# Side-chain swaps at a nanobody interface with a serine arginine-rich splicing factor

The starting design is a 123-residue nanobody: QVQLVETGGGLVQAGGSLRLSCVASGGTFRISVMGWFRQAPGKERDFVAGIRWNRRRIYYQDSVKGRFTISRDNAKNTVYLQMNSLKPEDTAVYYCKALFRRAYNPNYFSEVWGRGTLVTVSS

Its target is serine arginine-rich splicing factor 4-like isoform X14 from Otomorpha, possibly a single domain of it: MQDAVTETGRWAFPLPCGVFQKKVLSLLLDIRHRLKETQPASSAVHIERMDTMEDFELQEQSLSDAQAFDTLVLQISRIGGRNTKDCAHKVLDRLFTNSLMAKFNLKGKGKRGKRPLEGTKVYRAIQEGIMKFDKAATEEFIKGSVAEHLKHAPQRTGGGGFSMP

This is the structural model for those sequences.
């Protein structure tokens, strides 16, 4: 043991009982703190599902903050799926209601009022999150899976009965 | 036609507080989203906080979370940014932004910016 019994040190041995107890507790709290730093704070993924274009725009604007972006990527990576396509569909379903999803296409050119999803920070977070979860996923396969799910959104019956303002 | 006017900027010491206001006026309009952005010298305009007008949904930049609070007064068409525990890195021109749905393309927004108000936080 490195002897920390210098006059400036407080770790001389044997220690008085109260000093020993305080030191041990301090070390245990430090260990606990270090363990929490290496583990995600929550195992539960809580992503506020976007229902309106206002919700999407607020989320998009907030992602200019790098910490917010990284947090969303991490949350998406925890959603999972049986394969890349299933993962992409589950991620989209977790982030968007069907009614909102129907207002997007992947590469739209602005015709017919649909908004392109590609090029948004939300889409980049989706892509990065899926690739973090599934190391075999490619950008092209994710793109195709997302495009397919968006294309069929109008045909899916939504779970929530709500109106858009 | 629609104009946004920011007020409440100024010089404050670190640890102090300021309250920014942004009043929307001019013509008939229905605000969908309002928010605050800031631009420090030599940097791009950065998102600070945003609020959905009709149903409260609020976002904050991580660096201001817990220190800044965005709120609105629907009757006055005004959004506020309460800034507490100010730091020198909060020094910037603060811009108000409002979004309106386009009648023609409801999935896109028209946007209006204010002229900005300078906030300086000294050490």
């Amino acid at each position: 043991m490195q002897d920390a019994v210098t006059e400036t040190g407080r770790w001389a041995f044997p220690l008085p009982c109260g000093v020993f107890q305080k030191k041990v507790l301090s070390l245990l709290l430090d260990i606990r703190h270090r363990l929490k730093e290496t583990q995600p704070a929550s195992s539960a993924v809580h992503i506020e599902r976007m229902d309106t274009m206002e919700d999407f725009e607020l989320q998009e604007q907030s992602l200019s903050d790098a910490q917010a972006f990284d947090t969303l990527v991490l949350q998406i990576s925890r959603i999972g799926g049986r394969n890349t396509k299933d993962c992409a569909h589950k991620v989209l379903d977790r982030l968007f209601t069907n009614s909102l999803m129907a207002k997007f296409n992947l590469k739209g050119k602005g015709k017919r009022g649909k908004r392109p999803l590609e090029g948004t920070k939300v889409y980049r977070a989706i892509q990065e999150g899926i690739m973090k979860f599934d190391k075999a996923a490619t950008e092209e396969f994710i793109k195709g899976s997302v495009a397919e799910h968006l294309k069929h959104a109008p045909q899916r019956t939504g779970g929530g009965g709500f109106s858009m303002p | 036609q629609v104009q946004l006017v920011e007020t409440g900027g100024g010089l404050v010491q670190a640890g102090g507080s300021l309250r920014l206001s942004c009043v929307a006026s001019g013509g008939t309009f229905r605000i969908s989203v309002m928010g605050w952005f800031r631009q420090a010298p030599g940097k791009e305009r950065d998102f600070v906080a945003g609020i959905r007008w009709n149903r409260r949904r609020i976002y904050y930049q991580d660096s201001v979370k817990g220190r800044f609070t965005i709120s609105r007064d629907n009757a006055k068409n005004t959004v506020y940014l309460q800034m507490n525990s100010l730091k020198p890195e909060d020094t910037a021109v603060y811009y108000c932004k409002a979004l309106f749905r386009r009648a023609y393309n409801p999935n896109y927004f028209s946007e209006v910016w204010g002229r900005g108000t300078l906030v300086t936080v000294s050490s």

Residues are numbered sequentially along each chain, not by an antibody scheme. Every structure and binding outcome described here is computed rather than measured.

The nanobody sits on an acidic, largely helical stretch of the target. Its S32 and V33 (CDR1), R52 (CDR2), and R101 and F109 (CDR3) surround target E54. Binder R57 and Y59 cover target L58, while framework F37 and F47 meet target Q61. In CDR3, N107 and Y108 reach a separate target loop spanning G113 to P116.

## 1. V33P

The CDR1 swap V33P is predicted to be strongly deleterious. Valine rests against target E54 and L58, whereas the proline variant cannot be placed reliably. Proline removes a backbone amide hydrogen and restricts the chain, so it may distort this part of the binding surface.

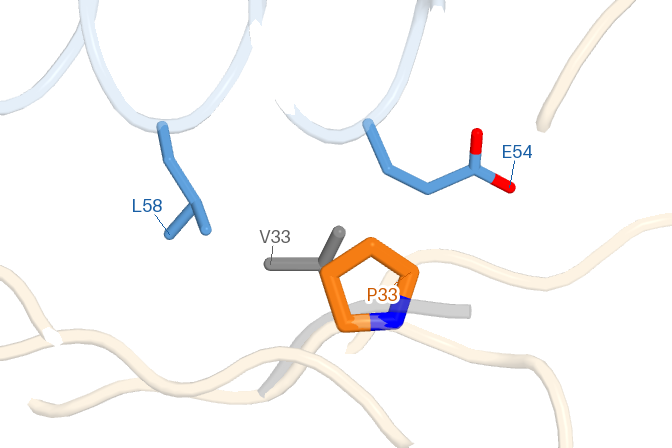
V33P overlaid on the parent pose near target E54 and L58, with the old side chain gray, the new one orange and target residues blue. The close-ups each come from a single predicted structure, whose polar contacts are dashed; the text goes by what most predictions agree on, which may be fewer bonds.

## 2. R52K/R101K

With R52K/R101K, predicted binding is much weaker. In the parent sequence, these arginines form salt bridges with target D55 and E54, respectively. Lysine keeps the charge but lacks arginine's reach and flat guanidinium group, and no convincing complex emerges. The effects of the two swaps cannot be separated here.

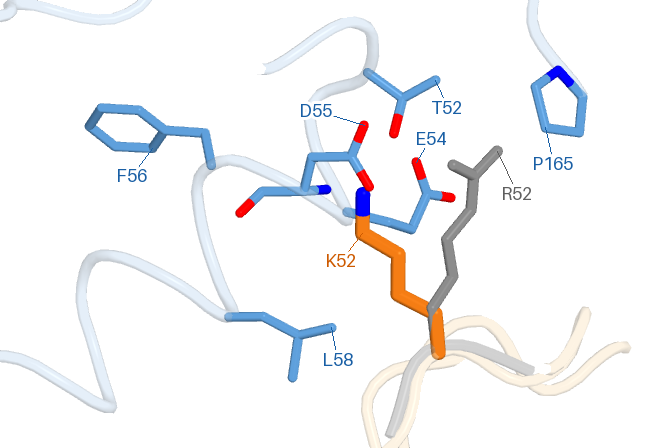
R52K overlaid on the parent pose near target T52, E54, D55 and L58.

## 3. R101K/A103R

The CDR3 pair R101K/A103R gives a predicted gain and becomes the parent sequence. K101 preserves the salt bridge to target E54, while binder position 103 has no stable partner before or after. Extra positive charge may suit the acidic site, although neither swap can be credited alone. Tolerance of K101 casts suspicion on R52K in variant 2.

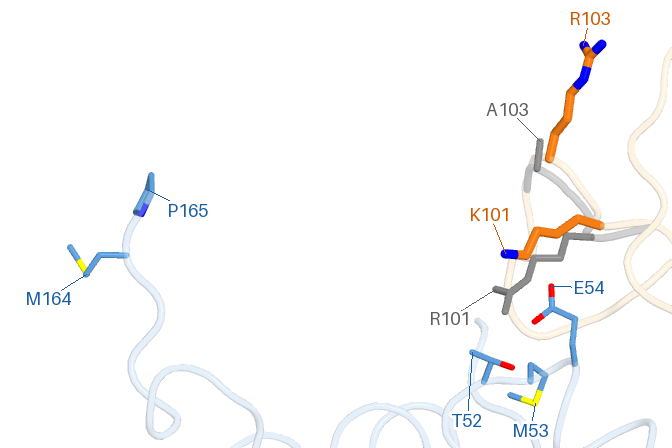
R101K/A103R with target T52, M53 and E54.

## 4. N54R

N54R, in CDR2, is predicted to be beneficial and is carried forward. Neither side chain touches the target consistently, and binder R52 loses its packing against target T52, so the contacts do not explain the result. Longer-range attraction to the acidic helix is one possibility.

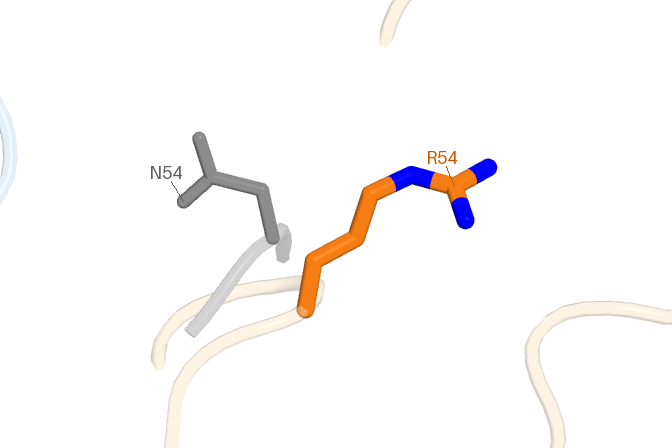
N54R, with no target residue close enough to draw.

## 5. R52T

For R52T the predicted effect is neutral, and the parent sequence is retained. Arginine hydrogen-bonds to target T52, lies against E54 and pairs with D55. Threonine instead touches target E54 and L58, and binder F47 also reaches L58, while framework D62 loses target D65 and Q67. The new packing may offset these losses, and this salt bridge appears dispensable.

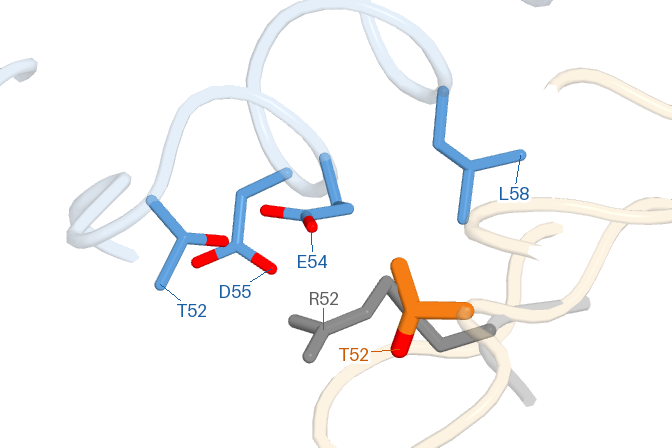
R52T with target T52, E54, D55 and L58.

## 6. I51V/R52T

I51V/R52T leaves predicted binding about the same and is not adopted. Threonine again trades polar bonds for contact with target L58, as binder F47 gains the same partner. Binder position 51 only grazes L58 with either side chain, and comparison with variant 5 suggests that shortening it matters little.

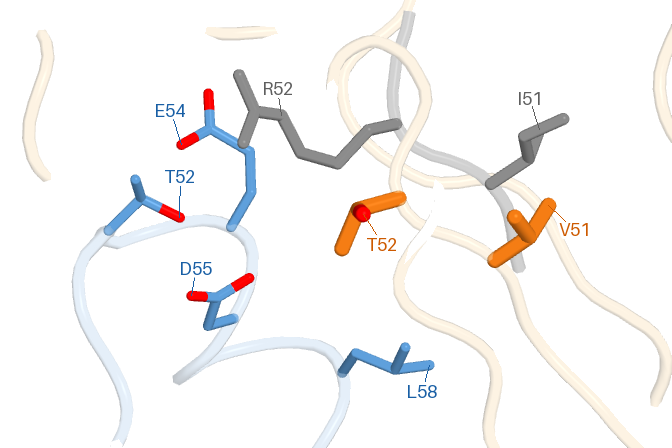
I51V/R52T with target T52, E54, D55 and L58.

## 7. S32A/R57S

S32A/R57S produces a large predicted loss. Binder S32 touches target E54, while R57 hydrogen-bonds to the backbone of target E48 and R49, pairs with D55 and lies along L58. The variant has no dependable binding mode. Serine is too short to span that network, making R57S the likelier cause, though S32A may contribute.

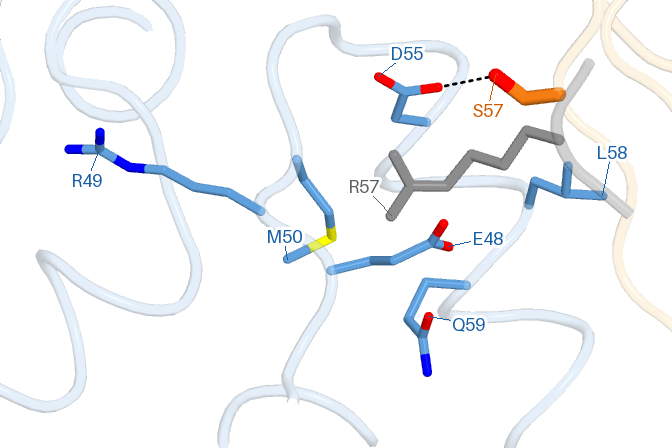
R57S with target E48, R49, D55 and L58.

## 8. P106W

The modelled interaction gets weaker with P106W. Neither residue at this CDR3 position holds a lasting contact, but neighbouring N107 loses its packing with target M53 and K103 and its hydrogen bond to the G113 backbone. Proline may therefore help shape the loop that presents N107.

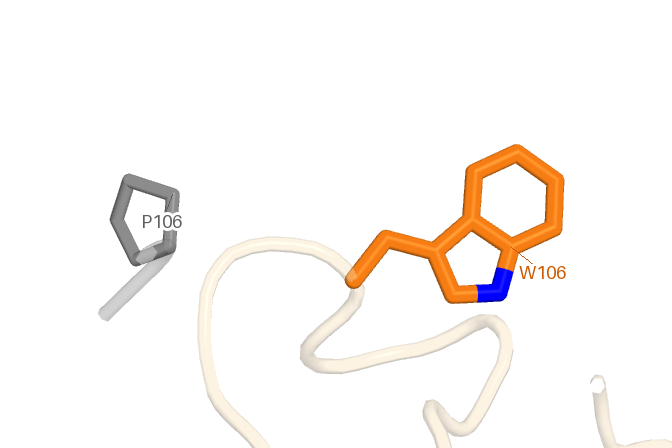
P106W, with the parent overlaid on the new pose and no target residue close enough to draw.

## 9. Y59Q/F109N

The predicted effect of Y59Q/F109N is strongly negative. Binder Y59 covers target L58, Q59 and S62 and hydrogen-bonds to Q59, while F109 covers target M53, E54 and E57. With both rings replaced by smaller polar groups, the nanobody's placement becomes uncertain. Lost aromatic packing is a plausible cause, but each swap's share is unknown.

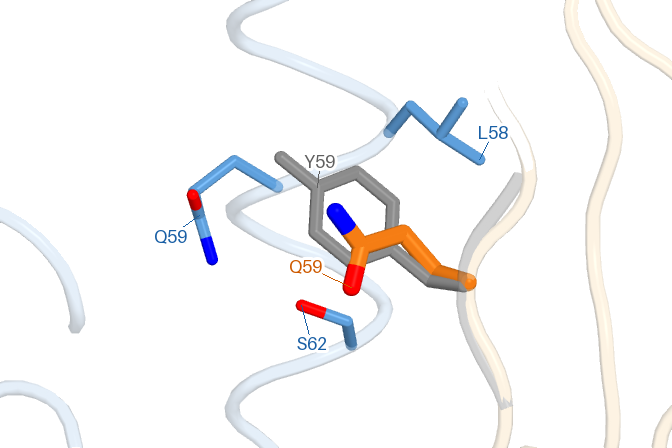
Y59Q overlaid on the parent pose near target L58, Q59 and S62.

## 10. I51L/R57D

I51L/R57D makes predicted binding far weaker, and no reliable complex is found. I51L is a conservative change at a position that scarcely reaches target L58. R57D seems more consequential, since it removes arginine's hydrogen-bond donors and would put a negative charge beside target E48 and D55.

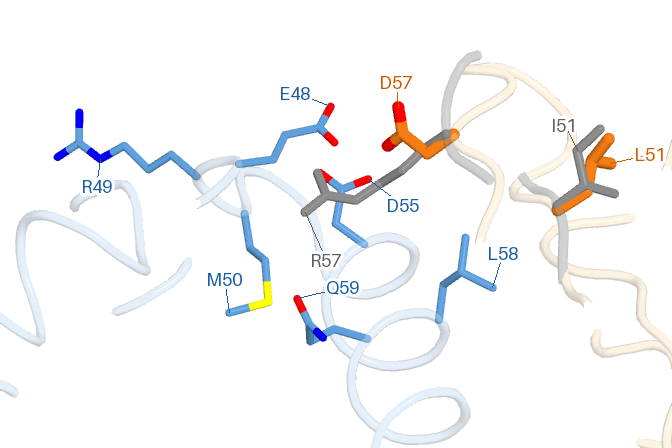
I51L/R57D overlaid on the parent pose near target E48, R49, D55 and L58.

## 11. Y108E

Y108E, in CDR3, is predicted to be deleterious. Tyrosine leans on target R115, whereas glutamate finds no steady partner. Although this target loop is basic, no salt bridge appears, suggesting that a ring against the arginine is more useful here than an opposite charge.

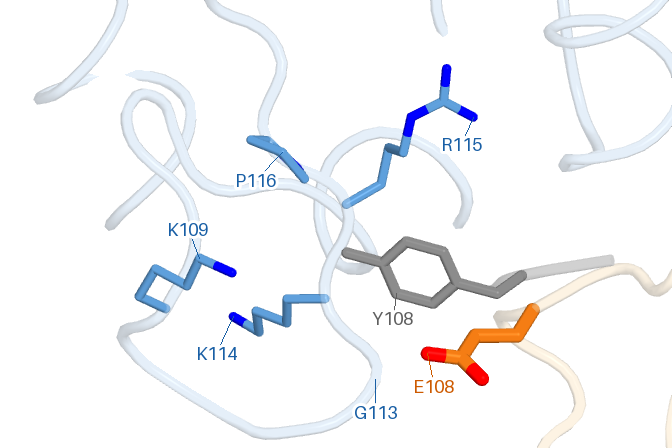
Y108E with target K114, R115 and P116.

## 12. R57N/P106L

Combining R57N/P106L brings a large predicted loss and leaves the binding mode unresolved. Asparagine cannot reproduce arginine's salt bridge to target D55, and it probably falls short of the E48 and R49 backbone. Leucine may also loosen CDR3, so either swap could contribute.

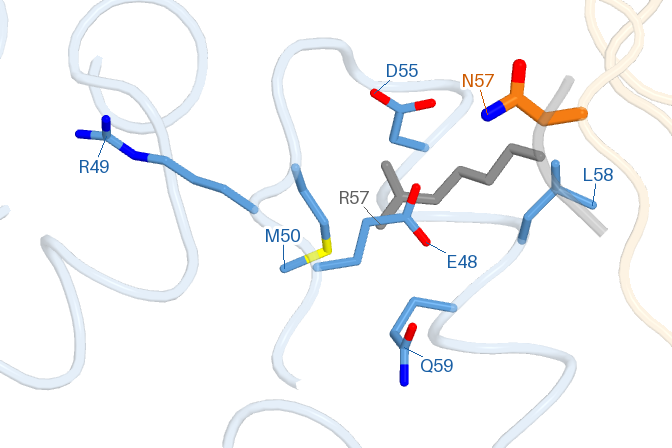
R57N with target E48, R49, D55 and L58.

## 13. V33Y

With V33Y, the modelled interaction gets much weaker. The compact valine sits against target E54, but the tyrosine variant settles into no clear arrangement. Its ring is probably too large for the space between CDR1 and the target helix.

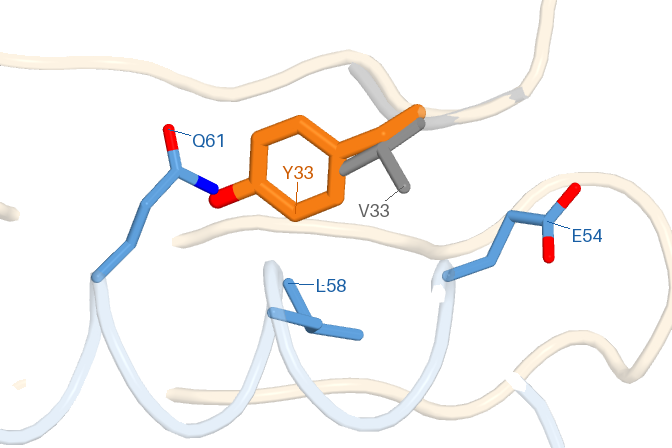
V33Y overlaid on the parent pose near target E54, L58 and Q61.

## 14. V33I/S110D

V33I/S110D has a positive predicted effect, and both swaps enter the parent sequence. Where valine touches only target E54, isoleucine reaches E54, E57 and L58. Position 110, in CDR3, makes no persistent contact as either residue. Better filling by one extra carbon is a reasonable explanation, although V33I is not tested alone.

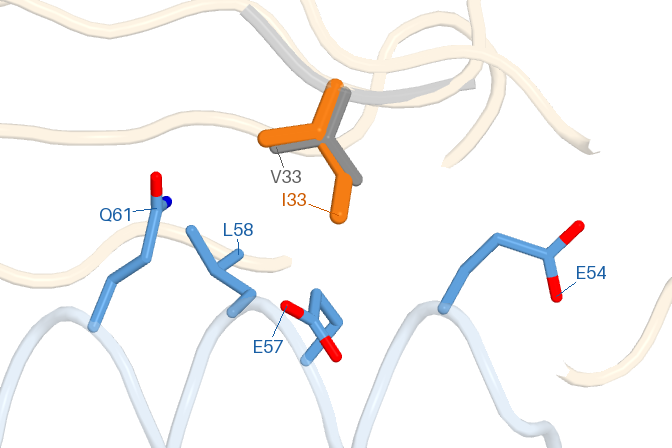
V33I with target E54, E57, L58 and Q61.

## 15. R57A/Y59W

R57A/Y59W is predicted to be strongly deleterious. Alanine merely brushes target D55 and L58, giving up the backbone hydrogen bonds and the salt bridges to E48 and D55. Tryptophan still covers target L58 and Q59 but loses the S62 contact and the Q59 hydrogen bond. New packing between binder R52 and target L58 evidently does not compensate.

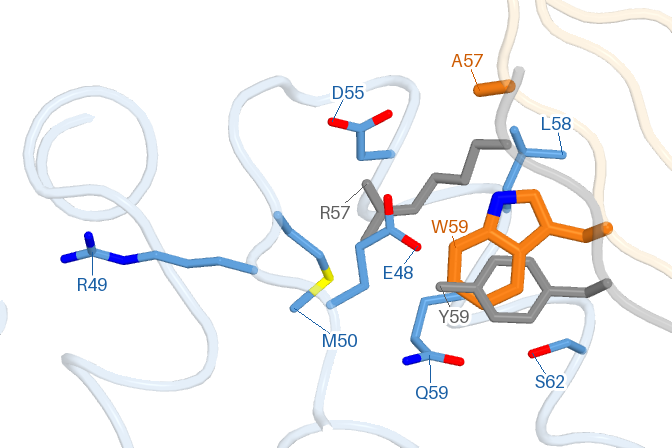
R57A/Y59W with target E48, D55, L58, Q59 and S62.

## 16. R57N/Y108F

For R57N/Y108F, predicted binding is much weaker. Asparagine reduces arginine's network to a hydrogen bond with target D55, and binder Y59 loses its bond to target Q59. Phenylalanine extends the loop contact from target R115 to G110, K114 and P116, so the damage more probably comes from R57N.

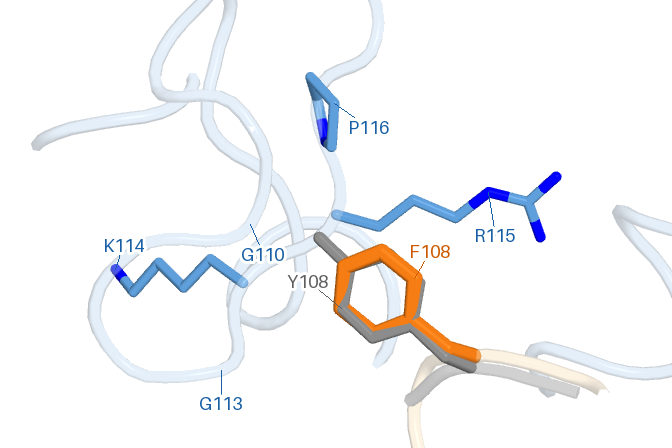
Y108F near target G110, K114, R115 and P116, with the parent overlaid on the new pose.

## 17. F109W

F109W results in a predicted loss, leaving the parent sequence unchanged. Tryptophan keeps the packing against target M53, E54 and E57 and adds a hydrogen bond to E54. However, binder N107 loses target M53 and G113, and binder K97 loses its hydrogen bond to target Q61. The larger ring may displace other parts of CDR3.

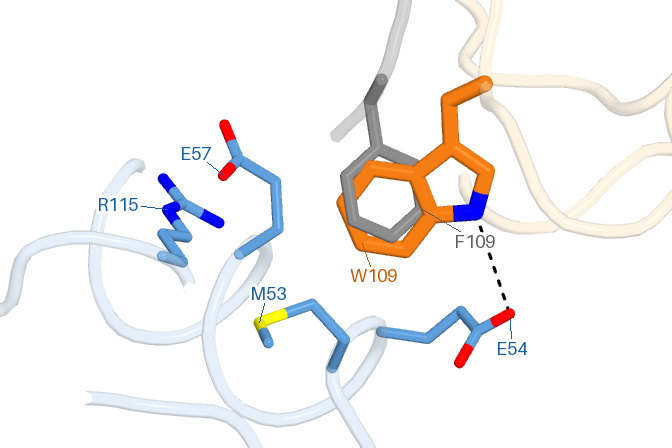
F109W with target M53, E54, E57 and R115.

## The final design and what the target favors

The best design is variant 14, which carries V33I/N54R/R101K/A103R/S110D. Its predicted binding is much stronger than that of the starting design, and its interface is modelled with confidence.

Final sequence: QVQLVETGGGLVQAGGSLRLSCVASGGTFRISIMGWFRQAPGKERDFVAGIRWRRRRIYYQDSVKGRFTISRDNAKNTVYLQMNSLKPEDTAVYYCKALFKRRYNPNYFDEVWGRGTLVTVSS

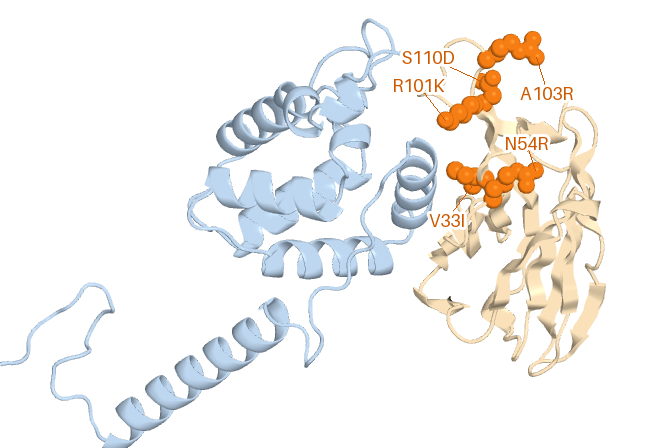
The final complex, with the target pale blue, the binder pale orange and side chains that differ from the start as orange spheres.

The predictions most consistently favor arginine at binder position 57, where it engages target E48, R49, D55 and L58. Every variant replacing it shows a large predicted loss, although each also carries a second swap. Along the target helix, they favor a medium-sized branched hydrophobe at binder position 33, the aromatic Y59 and F109, and a positive side chain at 101 facing target E54. Binder position 52 accepts arginine or threonine, while lysine is suspect.

At the target's basic loop, the models favor binder N107, apparently supported by P106, and a ring at 108. Arginines at binder positions 54 and 103 accompany predicted gains without stable contacts, though only N54R is tested alone. The predictions argue against proline or tyrosine at binder position 33, short or acidic residues at 57, glutamate at 108, tryptophan at 106 or 109, and removing the rings at 59 and 109 together.